Target, flavin reductase from Actinoplanes: MTDPLAAGAAHQPDPATYACLACTLPWPCTPARDYLVASTPDRVQLAMRMWDELEKVAGLDGQHPADLFDRFLRWMR

Starting antibody Fv, each chain numbered sequentially: VH: QVQLVQSGAEVKKPGSSVKVSCKASGYISDNYYISWVRQAPGQGLEWIGGIRTGTGKTNYNAKFQGRVTITVDKSTTTAYMELSSLRSEDTAVYFCARSFFIFNILYMLVWGQGTTVTVSS VL: DIQMTQSPSSLSASVGDRVTITCKASQSISKYFAWYQQKPGKAPKFLIYAADILFSGVPDRFSGSGSGTDFTLTISSLQPEDFATYFCQQAYTLPTTFGQGTKLEIK

Predicted starting complex, target first:
Amino acid sequence: MTDPLAAGAAHQPDPATYACLACTLPWPCTPARDYLVASTPDRVQLAMRMWDELEKVAGLDGQHPADLFDRFLRWMR
Amino acid sequence: QVQLVQSGAEVKKPGSSVKVSCKASGYISDNYYISWVRQAPGQGLEWIGGIRTGTGKTNYNAKFQGRVTITVDKSTTTAYMELSSLRSEDTAVYFCARSFFIFNILYMLVWGQGTTVTVSS
Amino acid sequence: DIQMTQSPSSLSASVGDRVTITCKASQSISKYFAWYQQKPGKAPKFLIYAADILFSGVPDRFSGSGSGTDFTLTISSLQPEDFATYFCQQAYTLPTTFGQGTKLEIK
Repeated sequence: MTDPLAAGAAHQPDPATYACLACTLPWPCTPARDYLVASTPDRVQLAMRMWDELEKVAGLDGQHPADLFDRFLRWMR
Repeated sequence: QVQLVQSGAEVKKPGSSVKVSCKASGYISDNYYISWVRQAPGQGLEWIGGIRTGTGKTNYNAKFQGRVTITVDKSTTTAYMELSSLRSEDTAVYFCARSFFIFNILYMLVWGQGTTVTVSS
Repeated sequence: DIQMTQSPSSLSASVGDRVTITCKASQSISKYFAWYQQKPGKAPKFLIYAADILFSGVPDRFSGSGSGTDFTLTISSLQPEDFATYFCQQAYTLPTTFGQGTKLEIK
């Protein structure tokens, strides 16, 4: 089984575009999500971080609230 | 762990002011929103206003405009809510809440323990 | 301002029961709606947002539904720790406003 801390560590967001630096998909990509869960044992802390990251992306052009909720929040269940 | 710790209970006379503090700890970004919400005894919840910590920009419920001032001290990660010209109907528990606020969408994610303010002659 | 009206005001139920609480907005708020749980002497706890998404750590027995003006909170099998007051909130526009609360009591 692949260790999500090892596999996901390179999957960080480009601060300008929020595309994944490793795979170019919209961050958080699947390896990034696995890394975030493994590296953030407190579920409330992870949720607060995802809300903060959502707010950063909301400042970029062309964003819609429903799309951001799906991208950043819905996957955590 | 994200926590909001508020200052202690206050007993005030009508016409005076109260200033409640709210210290954030745990996970702390540099640009989050803090809301203030109050609850009168046996009553529901009433949003007072809030502040974006990175910019210092405030939003106030028009009901409190002119009587409320919300500020933040970024060096101590502490928000403040000051309510002036107190009346007996301002008796309530006052909560701060770490909030999500974008596109006028507002949710209160993590709440402080509350501060009881009693206004009586 | 958008008025939020909860029903019922109070409800008695037994452990293991399925309960439903409703909330109506005075105008359409899309899905920008939340539920909070408050126990006596405690701060409210964030429970459900965007009408149907559970906040982190909220048990699967809680669910939310609705869009527009009519919203529902369901608890599929009540536990002793679920006896509390539940508040709905419109998150659509400032000032954000709350329902008057529904007190859920043990029978």

All structures and outcomes here came from comparing computed predictions, not from measurements.

## Mutant 1

Heavy R98W replaced an arginine that lay against target M48 and formed a salt bridge with D52. The prediction was no gain, no loss, so the starting design stayed. Tryptophan kept the M48 contact, though heavy L109 lost its own. The salt bridge seemed dispensable.

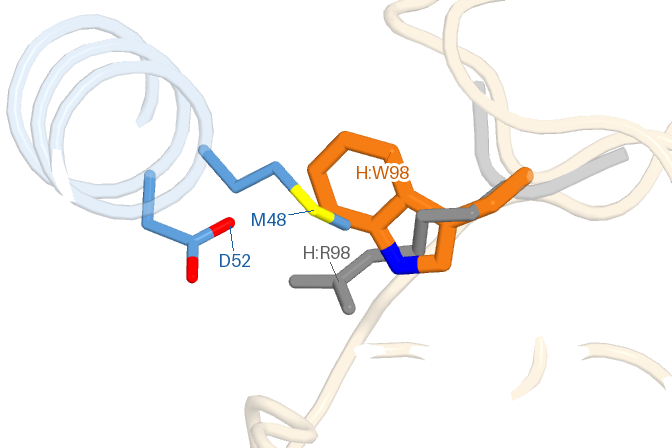
Heavy R98W beside target M48 and D52, with the old side chain gray, the new one orange and target residues blue. Each close-up shows one of several predicted models, with close polar atoms joined by dashes; a bond that most other predictions lack is treated as absent in the text.

## Mutant 2

Heavy G54E, heavy L109P and light F33L came together. Only heavy L109 had held steady contacts, with target M48 and W51. The mutant was expected to bind less avidly than the starting design. It could not be placed reliably on the target, leaving the cause unclear.

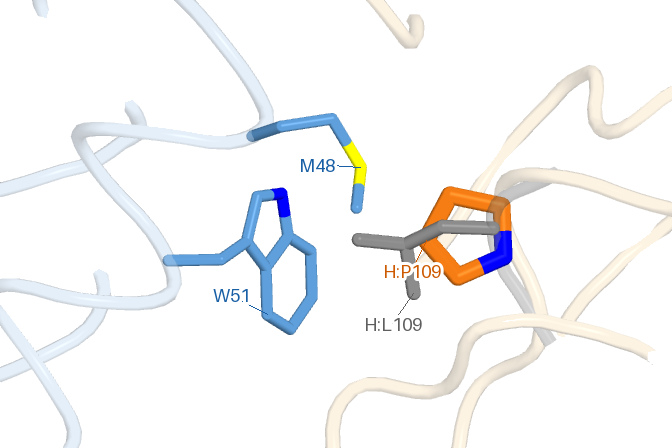
Heavy L109P, overlaid on the earlier pose, with target M48 and W51.

## Mutant 3

Heavy F103G removed a ring resting on target A58 and P65, and light I53L altered a contact with target R74. In predicted binding, the pair was neither a gain nor a loss, and was not kept. Glycine made no lasting contact, leucine grazed target F69 and R74, and light D52 lost its salt bridge to R74. New contacts, from heavy I102 to target E55 and light F55 to target R77, may have compensated.

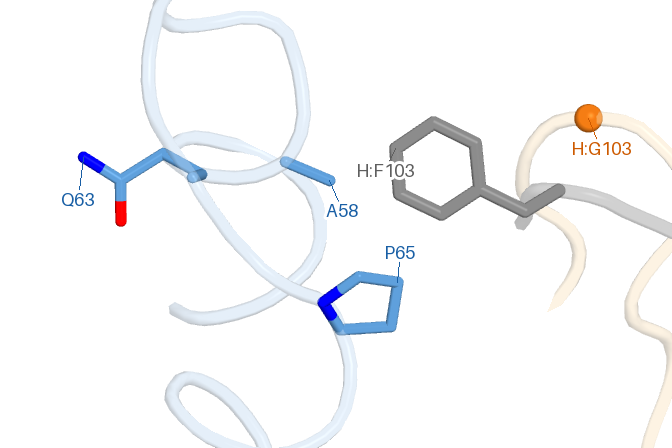
Heavy F103G with target A58, Q63 and P65.

## Mutant 4

Heavy F103I, light F55I and light S56E changed residues touching target A58 and P65, A47, and R43, respectively. They rendered the binder less potent in the prediction and were dropped. No dependable pose emerged. Disturbing the serine's hydrogen bond to the target R43 backbone was one possible cause.

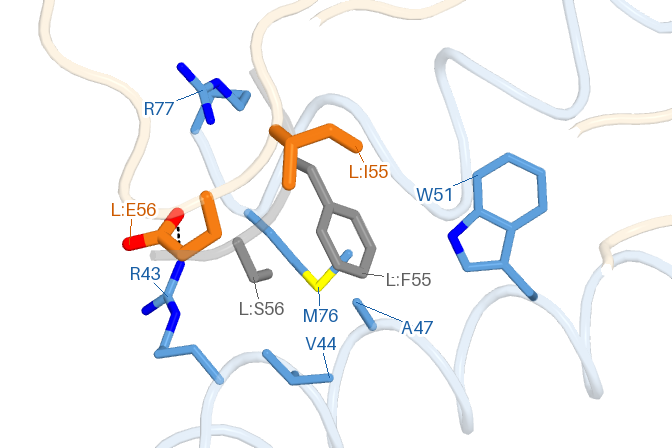
Light S56E and F55I near target R43, V44 and A47.

## Mutant 5

Heavy F101H changed a residue with a backbone hydrogen bond to target E55. This variant was a keeper, predicted to bind better, and became the best design so far. The bond persisted, and neighboring heavy I102 now leaned on E55 too. The smaller, more polar ring may have let the loop settle against this acidic part of the helix.

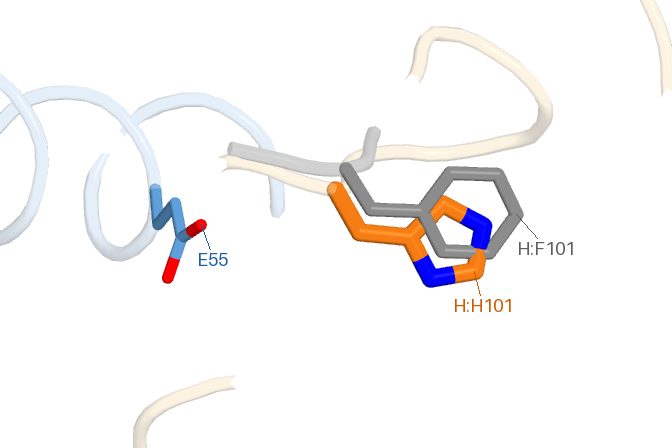
Heavy F101H with target E55.

## Mutant 6

Heavy F100E, heavy Y107F and light L54D were combined. Heavy F100 had nestled among target W51, L54, E55 and F69, heavy Y107 against target W51, and light L54 against target R77. The mutant was expected to bind less avidly than the best design so far. Its pose was uncertain, but a carboxylate plausibly suited that largely hydrophobic patch beside E55 poorly.

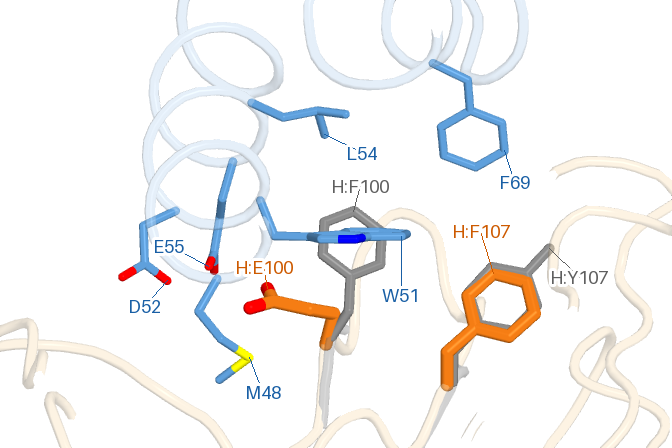
Heavy F100E and Y107F near target W51, L54, E55 and F69.

## Mutant 7

Heavy I105V shortened a side chain resting on target P65. For modelled binding, this was a step backward. Valine lost P65 and only brushed target F69, suggesting that isoleucine's extra carbon supplied the reach needed to meet the proline ring.

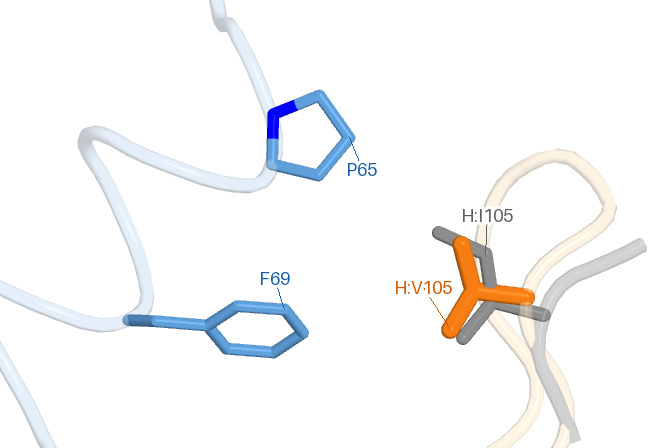
Heavy I105V with target P65 and F69.

## Mutant 8

Light Y32L replaced a ring lying against target P65 and F69. The edit left the binder with lower predicted potency. Leucine retained just a faint contact with F69, probably because it could not span both target rings as the broad tyrosine had.

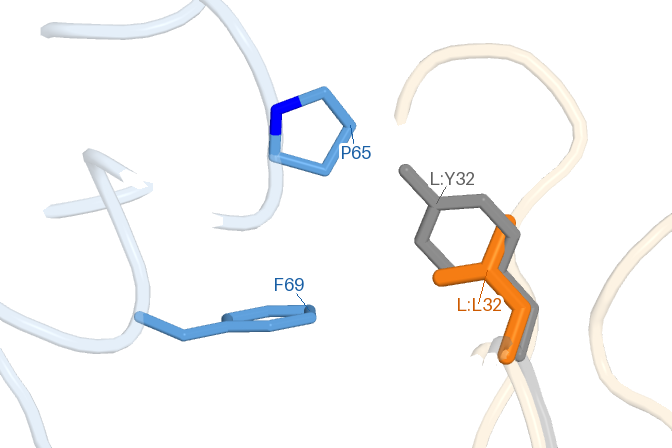
Light Y32L with target P65 and F69.

## Mutant 9

This mutant joined heavy N31S, heavy L109P and light S56T. The asparagine had grazed target E55, the leucine had covered M48 and W51, and the serine had hydrogen-bonded to the R43 backbone. Predicted to bind better, the variant was kept as the best design so far.

Heavy S31 skimmed target D52, proline held on to M48, and threonine lost the hydrogen bond but lay against R43 and V44. Heavy Q1 gained a backbone hydrogen bond to target D42, while heavy F100 left target L54, E55 and F69 for M48. A closer fit along this stretch may have helped, though no edit could be credited alone. Proline was evidently tolerable here, despite mutant 2.

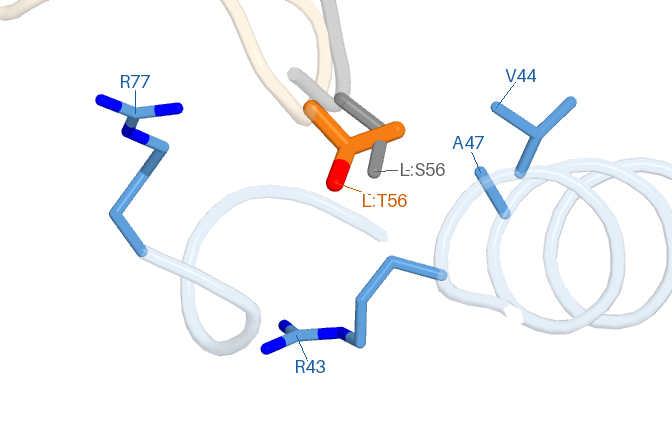
Light S56T near target R43, V44 and A47.

## Mutant 10

Heavy H101Y, heavy I102M and light T56S came next. The histidine had lightly touched target E55, the isoleucine had covered L54, E55 and A58, and the threonine R43 and V44. The mutant was expected to bind far less avidly than the best design so far. The binder sat differently: tyrosine had no stable partner, methionine met target L73, and serine hydrogen-bonded to target D52. The loss probably reflected this wholesale shift.

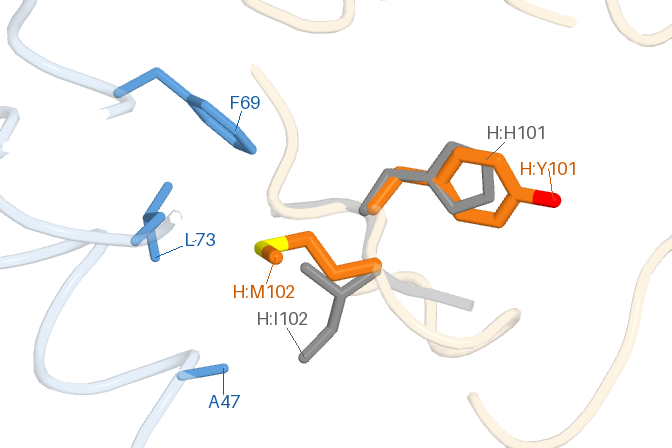
Heavy I102M and H101Y, with the old binder overlaid on the new pose, near target A47, F69 and L73.

## Mutant 11

Heavy R52L replaced the salt-bridge partner of target E55, and heavy Y107V a ring that skimmed target W51 and F69. In computed binding, the pair was a step backward. Valine settled on W51 and heavy F103 reached target L68, but leucine found no partner. Losing the charge pair likely outweighed the added packing.

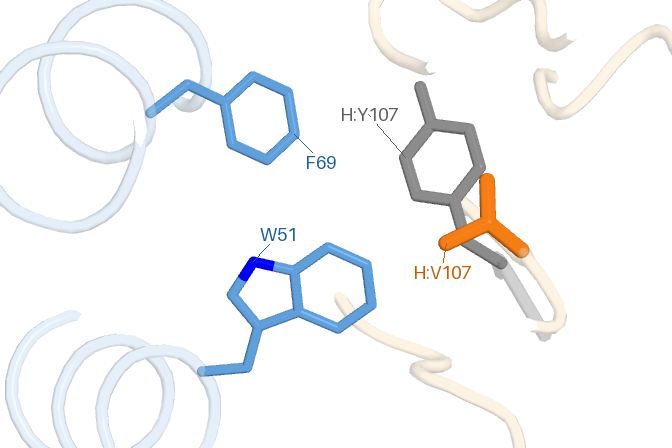
Heavy Y107V with target W51 and F69.

## Mutant 12

Heavy T53V changed a residue without regular contacts, and heavy I102M one touching target L54, E55 and A58. Together they made the binder less potent in the prediction. Valine stayed out of contact, and methionine exchanged target E55 for L68. These contacts did not clearly explain the loss.

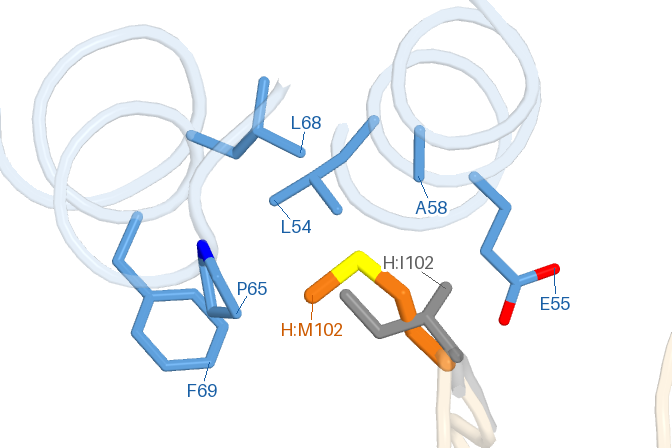
Heavy I102M near target L54, E55, A58 and L68.

## Mutant 13

Heavy Y27Q, heavy S29Y and light Y32I were made together. Heavy Y27 had stretched across target Q45, M48, R49 and D52, and both it and heavy S29 had hydrogen-bonded to D52. Light Y32 had covered target P65 and F69. The variant was dropped, predicted to bind far worse. No trustworthy pose was found, but removing rings from two separate patches was a plausible cause.

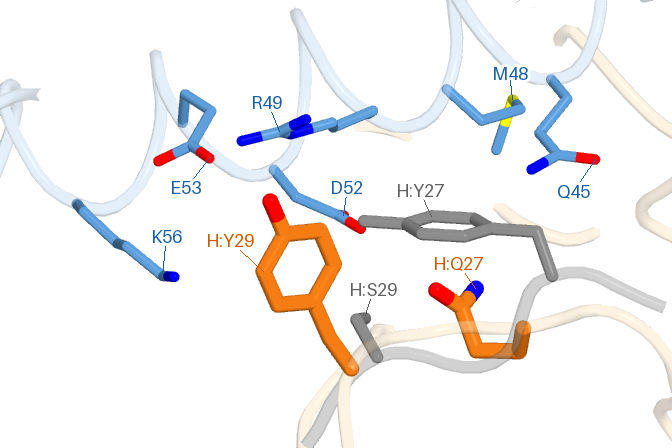
Heavy Y27Q and S29Y, overlaid on the earlier pose, near target Q45, M48, R49 and D52.

## Mutant 14

Heavy S99A, at a position lacking steady contacts, accompanied heavy I102M, where isoleucine touched target L54, E55 and A58. The mutant was expected to bind more avidly than the best design so far, and replaced it. Alanine grazed target M48, while methionine spread over W51, L54, A58 and P65. Heavy F100 gained target A47, and heavy F103 let go of target A58 and P65. Flexible methionine may have filled this nonpolar patch well, but mutants 10 and 12 suggested that any benefit depended on its companions.

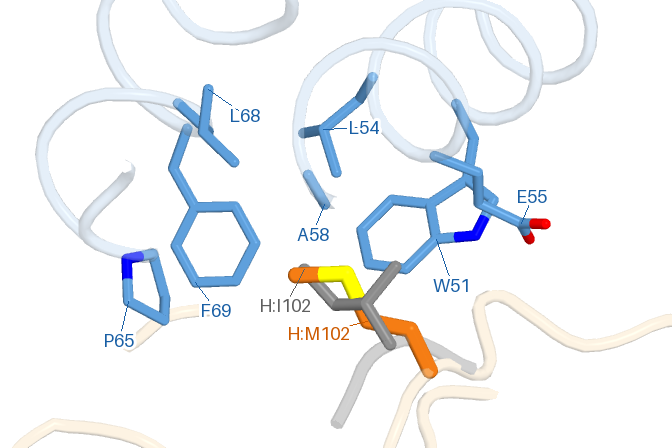
Heavy I102M near target W51, L54, A58 and P65.

## Mutant 15

Heavy G56D, heavy F103G and light K31S all changed residues that by then had no steady hold on the target. In predicted binding, the set was an improvement, and it was carried forward. The new residues also stayed out of contact. Heavy H101 gained a backbone hydrogen bond to target W51, while heavy M102 lost W51 and heavy V2 lost target M48. The cause was presumably indirect, perhaps loop flexibility or a more negative charge.

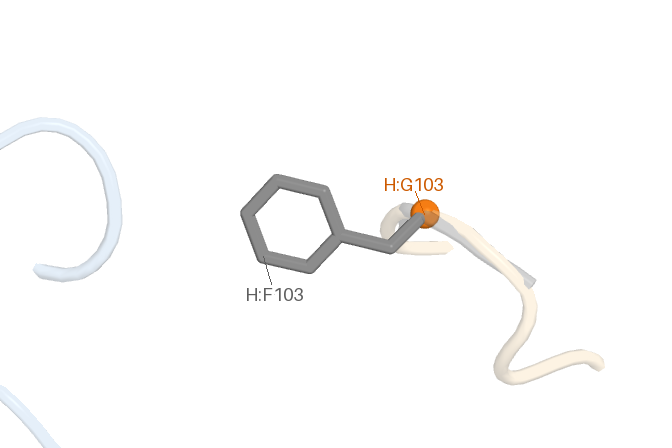
Heavy F103G, with no target residue near enough to draw.

## Mutant 16

Heavy Y27E replaced the tyrosine that lay across target Q45, M48 and R49 and hydrogen-bonded to D52. It rendered the binder far less potent in the prediction. Glutamate made only a hydrogen bond to Q45. Heavy S29 and H101 lost their bonds to target D52 and W51, and heavy V2 left target V44. Lost ring packing and repulsion from target D52 probably both contributed.

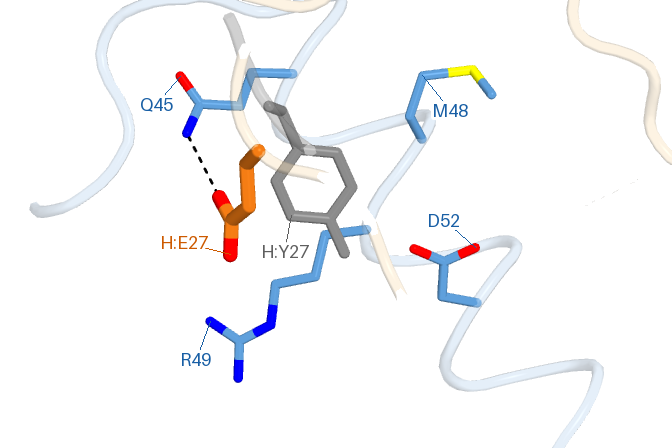
Heavy Y27E with target Q45, M48, R49 and D52.

## The final design

Mutant 15 was the overall best, predicted to bind far better than the start, with a confidently modelled interface. It carried heavy N31S, G56D, S99A, F101H, I102M, F103G and L109P, plus light K31S and S56T.

Final sequence: VH: QVQLVQSGAEVKKPGSSVKVSCKASGYISDSYYISWVRQAPGQGLEWIGGIRTGTDKTNYNAKFQGRVTITVDKSTTTAYMELSSLRSEDTAVYFCARAFHMGNILYMPVWGQGTTVTVSS VL: DIQMTQSPSSLSASVGDRVTITCKASQSISSYFAWYQQKPGKAPKFLIYAADILFTGVPDRFSGSGSGTDFTLTISSLQPEDFATYFCQQAYTLPTTFGQGTKLEIK

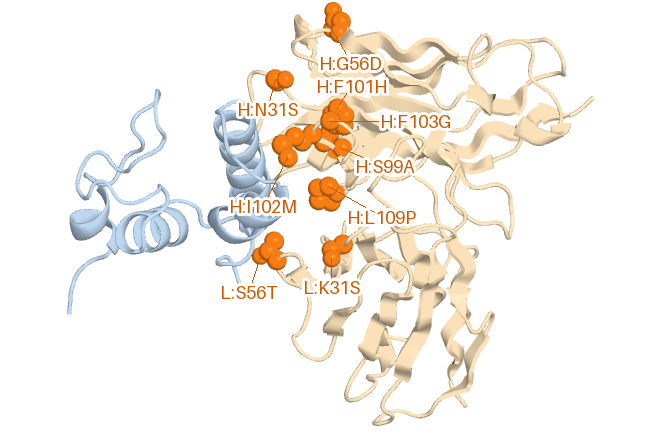
The final complex, with the target pale blue, the binder pale orange and side chains that differ from the start as orange spheres.

## What this target wanted

The predictions favored broad nonpolar coverage of the target's helices. The clearest needs were tyrosine at heavy 27, covering target M48 and bonding to D52, a broad ring at light 32 across target P65 and F69, and isoleucine's reach at heavy 105. Histidine was preferred over phenylalanine at heavy 101.

Combined edits gave weaker support for hydrophobic side chains at heavy 100 and 102, around target W51, L54 and A58, and for arginine at heavy 52 opposite target E55. Light D52 and D60 paired with target R74 and R77, though neither was edited. The predictions argued against shrinking heavy 105 or light 32, and against acids at heavy 27 and probably heavy 100.